# Minibinder design against ribosome-associated protein Y

The target is ribosome-associated protein Y from Gallaecimonas.

Target sequence: MRIDITSRTQPVTAALEAQIHKQLGKLERFDVPFINPKLIIDRDGMAVVMEATIGLPNGDLVAKARDMDGYAALGALTQKLQRQLKTYLHKPNAHRSARTTRAQALIPASDAA

Starting binder sequence: SIEREVRRLVERAIRFKRRVEPDPDEDDDLFFISEARSAFARFLARGSLKTLMRELRSAISFFIFDDDDFERFMRLVQ

Structure prediction before any mutation:
Amino acid sequence: MRIDITSRTQPVTAALEAQIHKQLGKLERFDVPFINPKLIIDRDGMAVVMEATIGLPNGDLVAKARDMDGYAALGALTQKLQRQLKTYLHKPNAHRSARTTRAQALIPASDAA
Amino acid sequence: SIEREVRRLVERAIRFKRRVEPDPDEDDDLFFISEARSAFARFLARGSLKTLMRELRSAISFFIFDDDDFERFMRLVQ
């Protein structure tokens, strides 16, 4: 995934940048077009704050995560984005890929878990 | 101990993922291990076991990724 990474306080290390692309890139497995994916990395005291905004054909993904460890913040961020993307794909007007066989088991109402 | 159970769970998730997604990716394993270590560190600091298990479940869900595979793994470790 090509993602616009902006760090407000200090440069992103090559190792963290590689992990950002790799972990966020897994979201491409949902086969949904991503529009202008952007990640803003900031600090609040010693904590790392990450905020992602990813455009979708009929919506967007917006997630924020915070941790003292940048890799942990990335992990929490990716988990939130995955959850939101799954919810988006279960809406009637969501753009779905031709891989409906893996999406046949629709998630029932939230209390049906 | 809880630490030993977490280590075992992480190892089983990695072995399971290799079986269902045979394209090896050591960096994904290391990232997942780091997520699990962070969850355990938060548990030791002020966490509850319930919070730890929820955080591990979320990390495993992203690591295995495919919902059918994830659900099958979670049933195996019950």

All structures and binding outcomes here are computed predictions, and none comes from an experiment.

## 1. S58→G/A59→I/F65→D

In the binder's third helix, S58 rests against target Q79 and A59 grazes it, while loop residue F65 lies across target K26, R29 and F30. The mutant comes out behind in the prediction. G58 and I59 make backbone hydrogen bonds to Q79, and D65 forms salt bridges with K26 and R29. These may not repay the lost aromatic contact and a lost hydrogen bond from binder E35 to Q79.

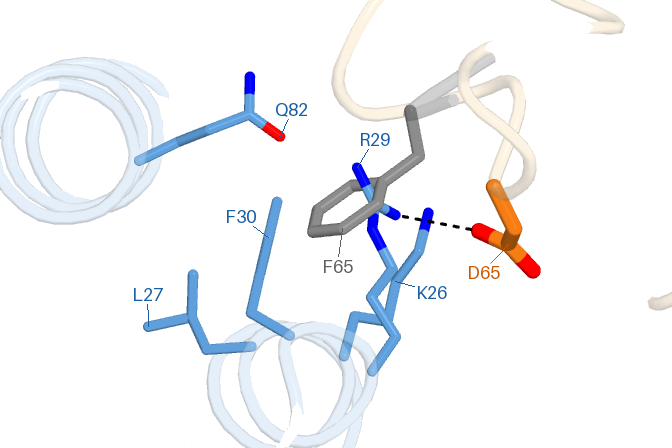
F65→D beside target K26, R29 and F30, with the old side chain gray, the new one orange and target residues blue. Each close-up shows one of several predicted models, with close polar atoms joined by dashes; the description keeps to bonds found in a majority of the models.

## 2. A59→F

Binder A59 only brushes target Q79. Predicted affinity is far lower with phenylalanine, and the model cannot place the binder reliably. The ring may not fit among its present neighbors.

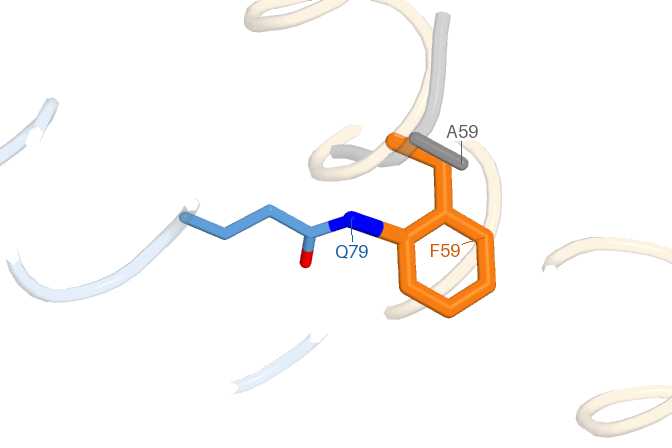
A59→F next to target Q79.

## 3. F65→D

This time the binder ring covering target K26, R29 and F30 is replaced alone. The change is computed to be strongly unfavorable, with no dependable binding mode. Although aspartate suits the nearby positive charges, the starting design seems to need the ring's nonpolar contact.

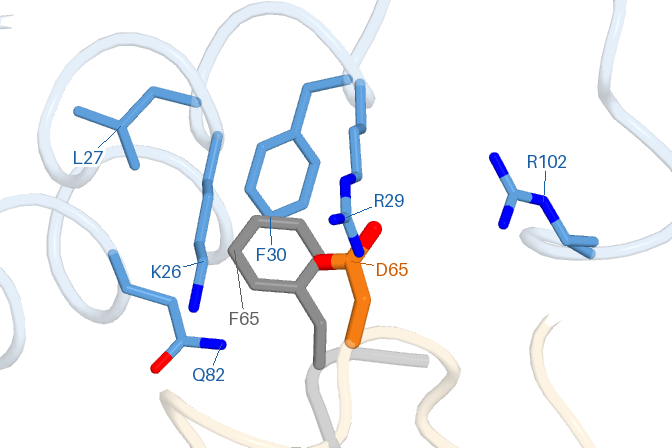
F65→D overlaid on the parent's pose, near target K26, R29 and F30.

## 4. F62→L

F62, in the binder's third helix, sits among target Q23, K26, T78 and Q82. The mutant falls far behind in the prediction, and its placement is uncertain. Leucine is hydrophobic too, but probably too small to span these residues.

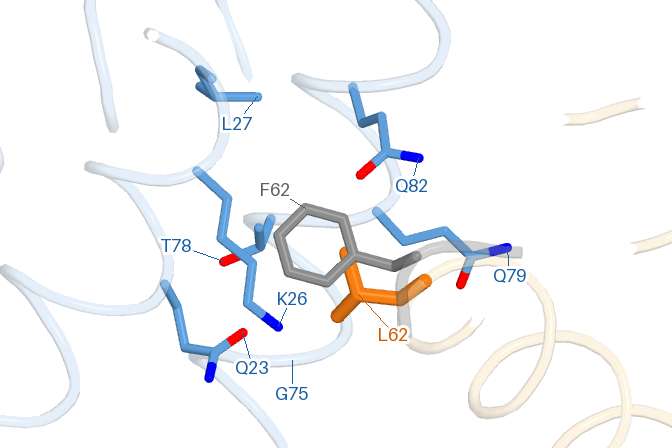
F62→L among target Q23, K26, T78 and Q82.

## 5. K17→E/D27→N/F65→V

Binder K17 lies near the like-charged target K26, binder D27 pairs with target K22, and binder F65 covers target K26, R29 and F30. Predicted affinity is much lower, and no convincing complex emerges. Any relief of repulsion may be outweighed by losing a salt bridge and a ring, though the changes cannot be separated.

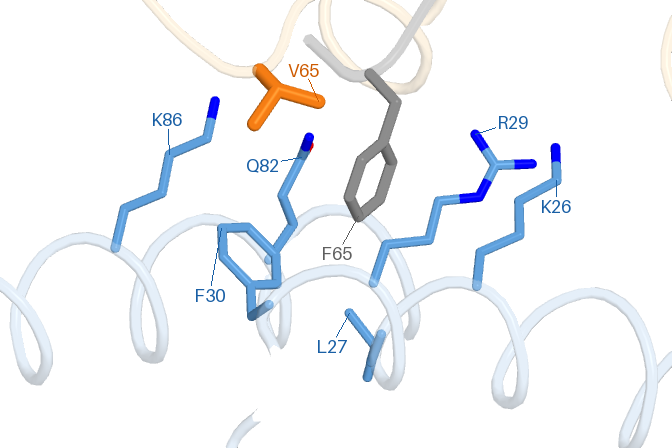
F65→V overlaid on the parent's pose, near target K26, R29 and F30.

## 6. D67→P

Binder D67, in the fourth helix, forms a salt bridge with target K86. Proline is computed to be very unfavorable and leaves the pose unresolved. It removes the charge and restricts the backbone, and either could be responsible.

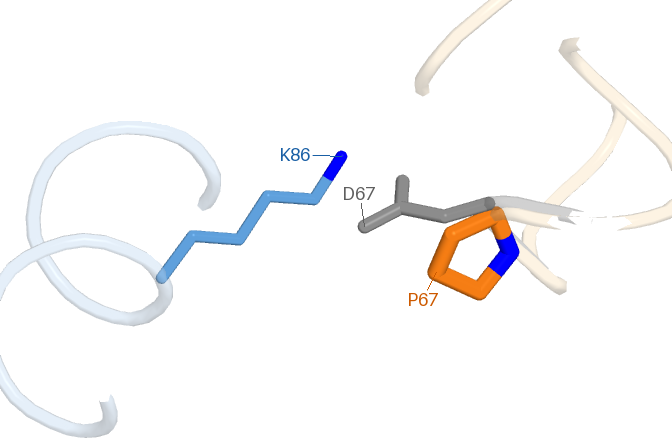
Binder D67→P overlaid on the parent's pose, beside target K86.

## 7. F62→W

Binder F62 contacts target Q23, K26, T78 and Q82. With tryptophan, the mutant comes out far ahead in the prediction and becomes the parent sequence. W62 keeps those contacts, reaches target L27, and adds a hydrogen bond to Q23 and a backbone one to K26. The larger ring likely fills the site better, while its NH offers a donor that phenylalanine lacks.

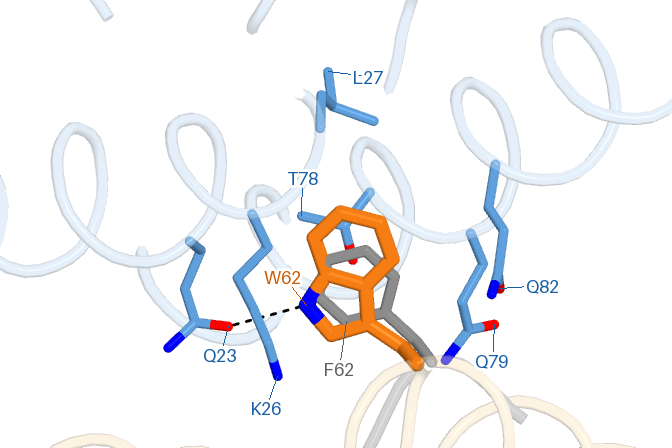
F62→W among target Q23, K26, L27, T78 and Q82.

## 8. D27→N/F31→T/W62→Y

In the binder's second helix, D27 touches target Q19 and K22, and F31 meets target Q19, Q23, L74 and G75. Binder W62 spans target Q23, K26, L27, T78 and Q82. Predicted affinity drops sharply, with no trustworthy pose. Shrinking two aromatic residues at once plausibly removes too much buried surface.

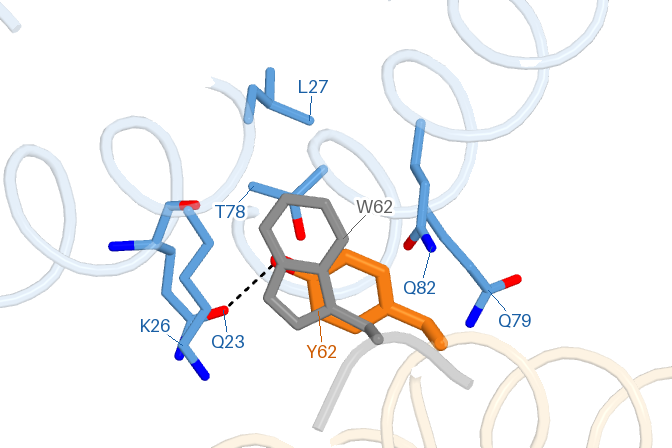
W62→Y among target Q23, K26, L27, T78 and Q82.

## 9. D27→A/E35→F/A59→F

Binder D27 touches target Q19 and K22, binder E35 lies against target G75, and binder A59 skims target Q79. Together the changes are computed to be favorable, and this mutant is the new parent sequence. F35 covers G75, A76 and Q79, F59 meets G75 and Q79, and A27 rests on Q19. Binder D28 switches its salt bridge from target K26 to K22.

Glycine and alanine leave the target helix exposed, which probably suits flat rings. Yet A59→F alone fared badly in the starting design, so its effect appears to depend on its neighbors, and no single change can take the credit.

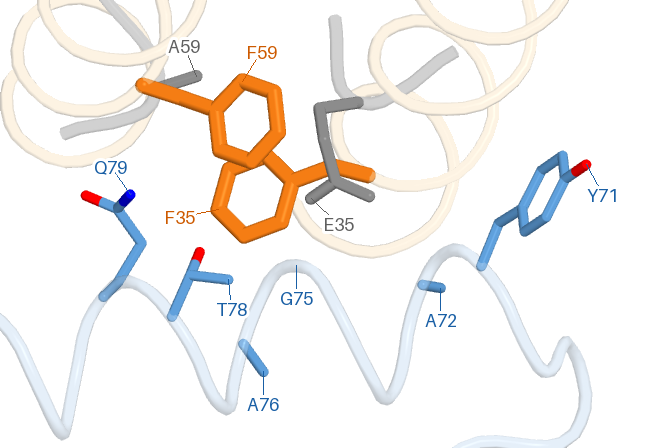
E35→F and A59→F over target G75, A76 and Q79.

## 10. F65→G

Binder F65 now leans on target K26 and R29, with a backbone hydrogen bond to R29. Predicted affinity is essentially unchanged, and the parent sequence is kept. G65 preserves the hydrogen bond. The ring may matter less now that W62, F35 and F59 are present, or glycine may simply be easier to accommodate than aspartate.

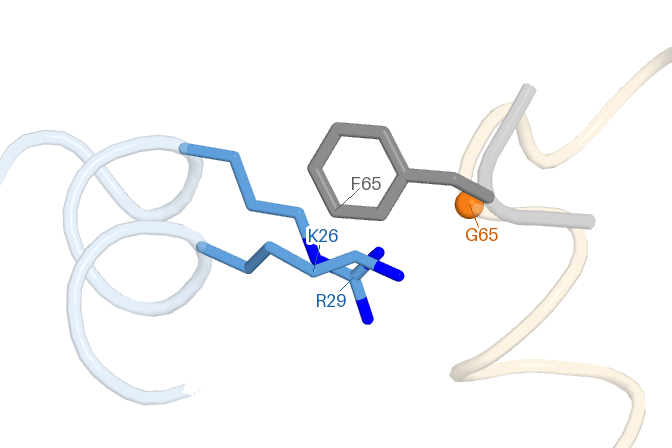
F65→G beside target K26 and R29.

## 11. D28→E/W62→N/F65→D

Binder D28 hydrogen-bonds to target Q19 and Q23 and pairs with K22. Binder W62 contacts target Q23, K26, L27, T78 and Q82, and binder F65 meets target K26 and R29. The prediction puts this mutant far behind. E28 bridges to K22 and K26 but loses Q19, N62 hydrogen-bonds to Q23 and R29, and D65 pairs with K26. These polar links apparently cannot replace tryptophan's broad contact.

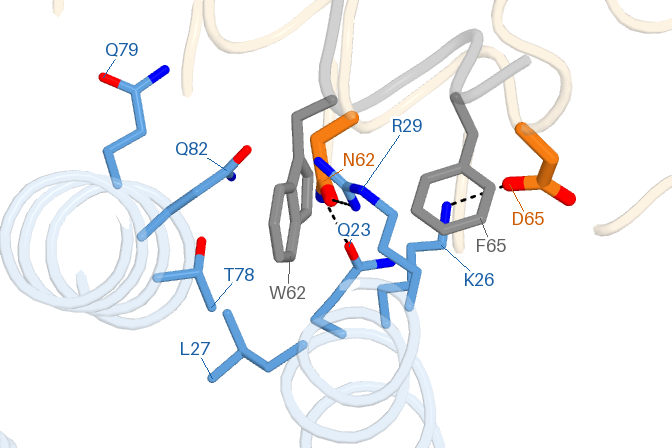
W62→N and F65→D near target Q23, K26, R29 and Q82.

## 12. D28→S/F31→I/F35→D

All three positions lie in the binder's second helix. D28 engages target Q19, K22 and Q23, F31 touches target Q23, Y71, L74 and G75, and F35 covers target G75, A76 and Q79. The combination is computed to be highly unfavorable, and the model finds no clear docking arrangement. Losing a salt bridge and two rings, while putting a charge by an uncharged patch, likely undermines this helix's hold.

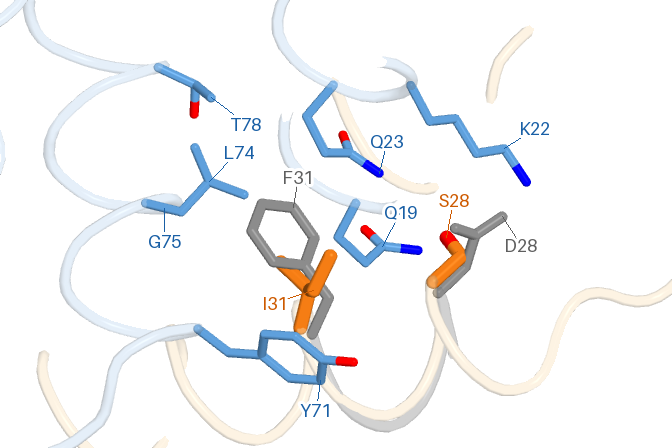
F31→I and D28→S overlaid on the parent's pose, near target Q19, K22, Q23 and L74.

## 13. F63→Y

F63, in the binder's third helix, makes only a glancing contact with target K26. Predicted affinity is far lower with tyrosine. Y63 has no consistent target partner, and contacts from binder D28 to target Q19 and binder L30 to target Y71 disappear. The hydroxyl might disturb the binder's own packing, but the contacts do not explain so large a loss.

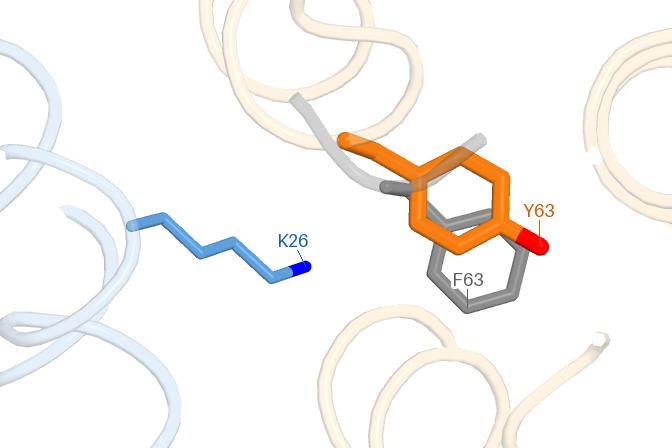
F63→Y near target K26.

## 14. D28→N

Binder D28 makes a salt bridge with target K22 and hydrogen bonds to Q19 and Q23. The mutant comes out far behind in the prediction, without a reliable pose. Asparagine is nearly the same size but neutral, and swaps an acceptor oxygen for a donor group, so the carboxylate itself seems important.

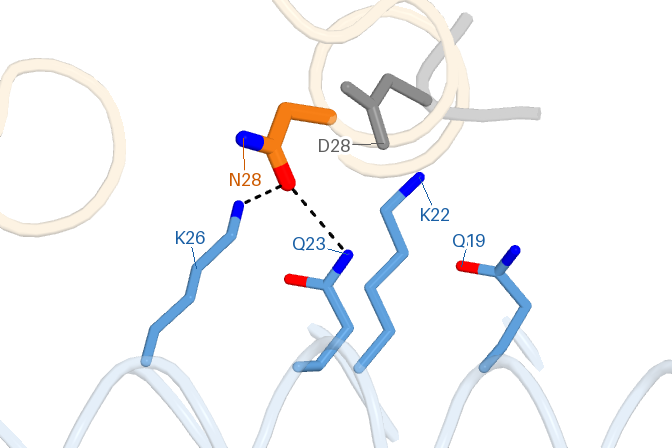
D28→N among target Q19, K22 and Q23.

## 15. A27→D/W62→N/F65→D

Binder A27 touches target Q19, binder W62 reaches from target Q23, K26 and L27 to T78 and Q82, and binder F65 lies along target K26 and R29. Predicted affinity is lower. D27 hydrogen-bonds to target Q19 and Y71, N62 keeps hydrogen bonds to Q23 and K26, and D65 pairs with K26. Lost nonpolar contact at 62 is again a likely cost. The drop is milder than in mutant 11, perhaps because of the new D27 bonds or because D28 is retained.

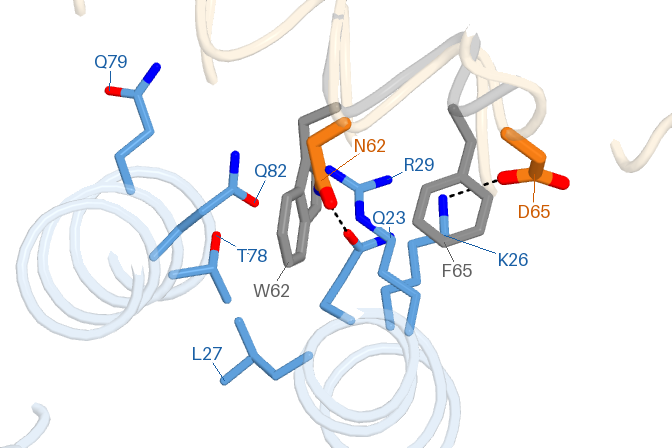
W62→N and F65→D beside target Q23, K26, L27 and T78.

## 16. F59→Y

Binder F59 lies against target G75 and Q79. Adding a hydroxyl is computed to be strongly unfavorable. Y59 touches the same residues, but the binder shifts, and its A27 and D28 lose their contacts with target Q19. The site may lack room or a partner for the hydroxyl.

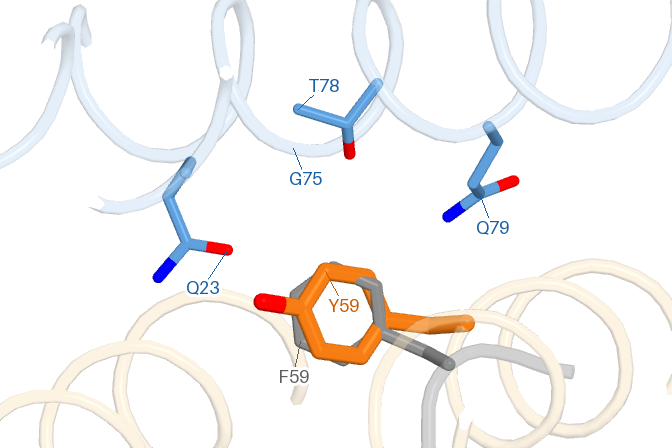
F59→Y beside target G75 and Q79.

## What the predictions favor

The best design is mutant 9, which differs from the start by D27→A/E35→F/A59→F/F62→W. Its predicted affinity is far higher than the starting design's, and its interface is modelled with confidence.

Final binder sequence: SIEREVRRLVERAIRFKRRVEPDPDEADDLFFISFARSAFARFLARGSLKTLMRELRSFISWFIFDDDDFERFMRLVQ

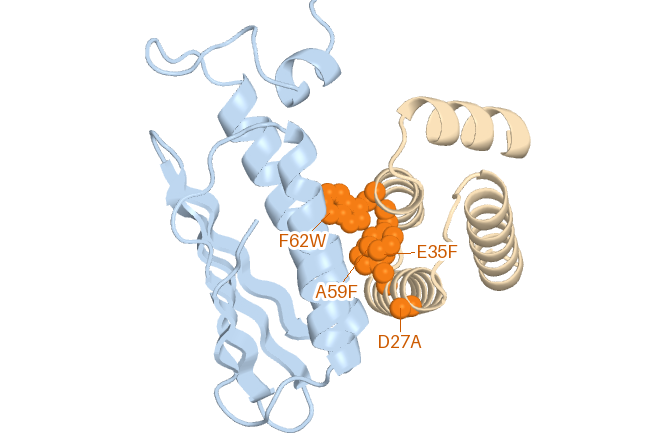
The final complex, with the target pale blue, the binder pale orange and side chains that differ from the start as orange spheres.

The predictions favor large aromatic side chains against two target helices. The clearest preference is tryptophan at binder position 62, which contacts target K26, L27, T78 and Q82 and hydrogen-bonds to Q23. Phenylalanines at binder 31, 35 and 59 cover the patch from target Y71 to Q79, around G75. Support for F35 and F59 comes as a set with A27, and F31 was only replaced alongside other changes.

At the polar edge, the model favors aspartate at binder 28, facing target Q19, K22 and Q23. Binder 65 tolerates glycine in the final design, although aspartate there is computed to be costly in the starting one.

The predictions argue against smaller residues at binder 62, asparagine at 28, tyrosine at 59 or 63, and proline at 67. They also disfavor trading aromatic contact for salt bridges to target K26 and R29, however inviting those charges look.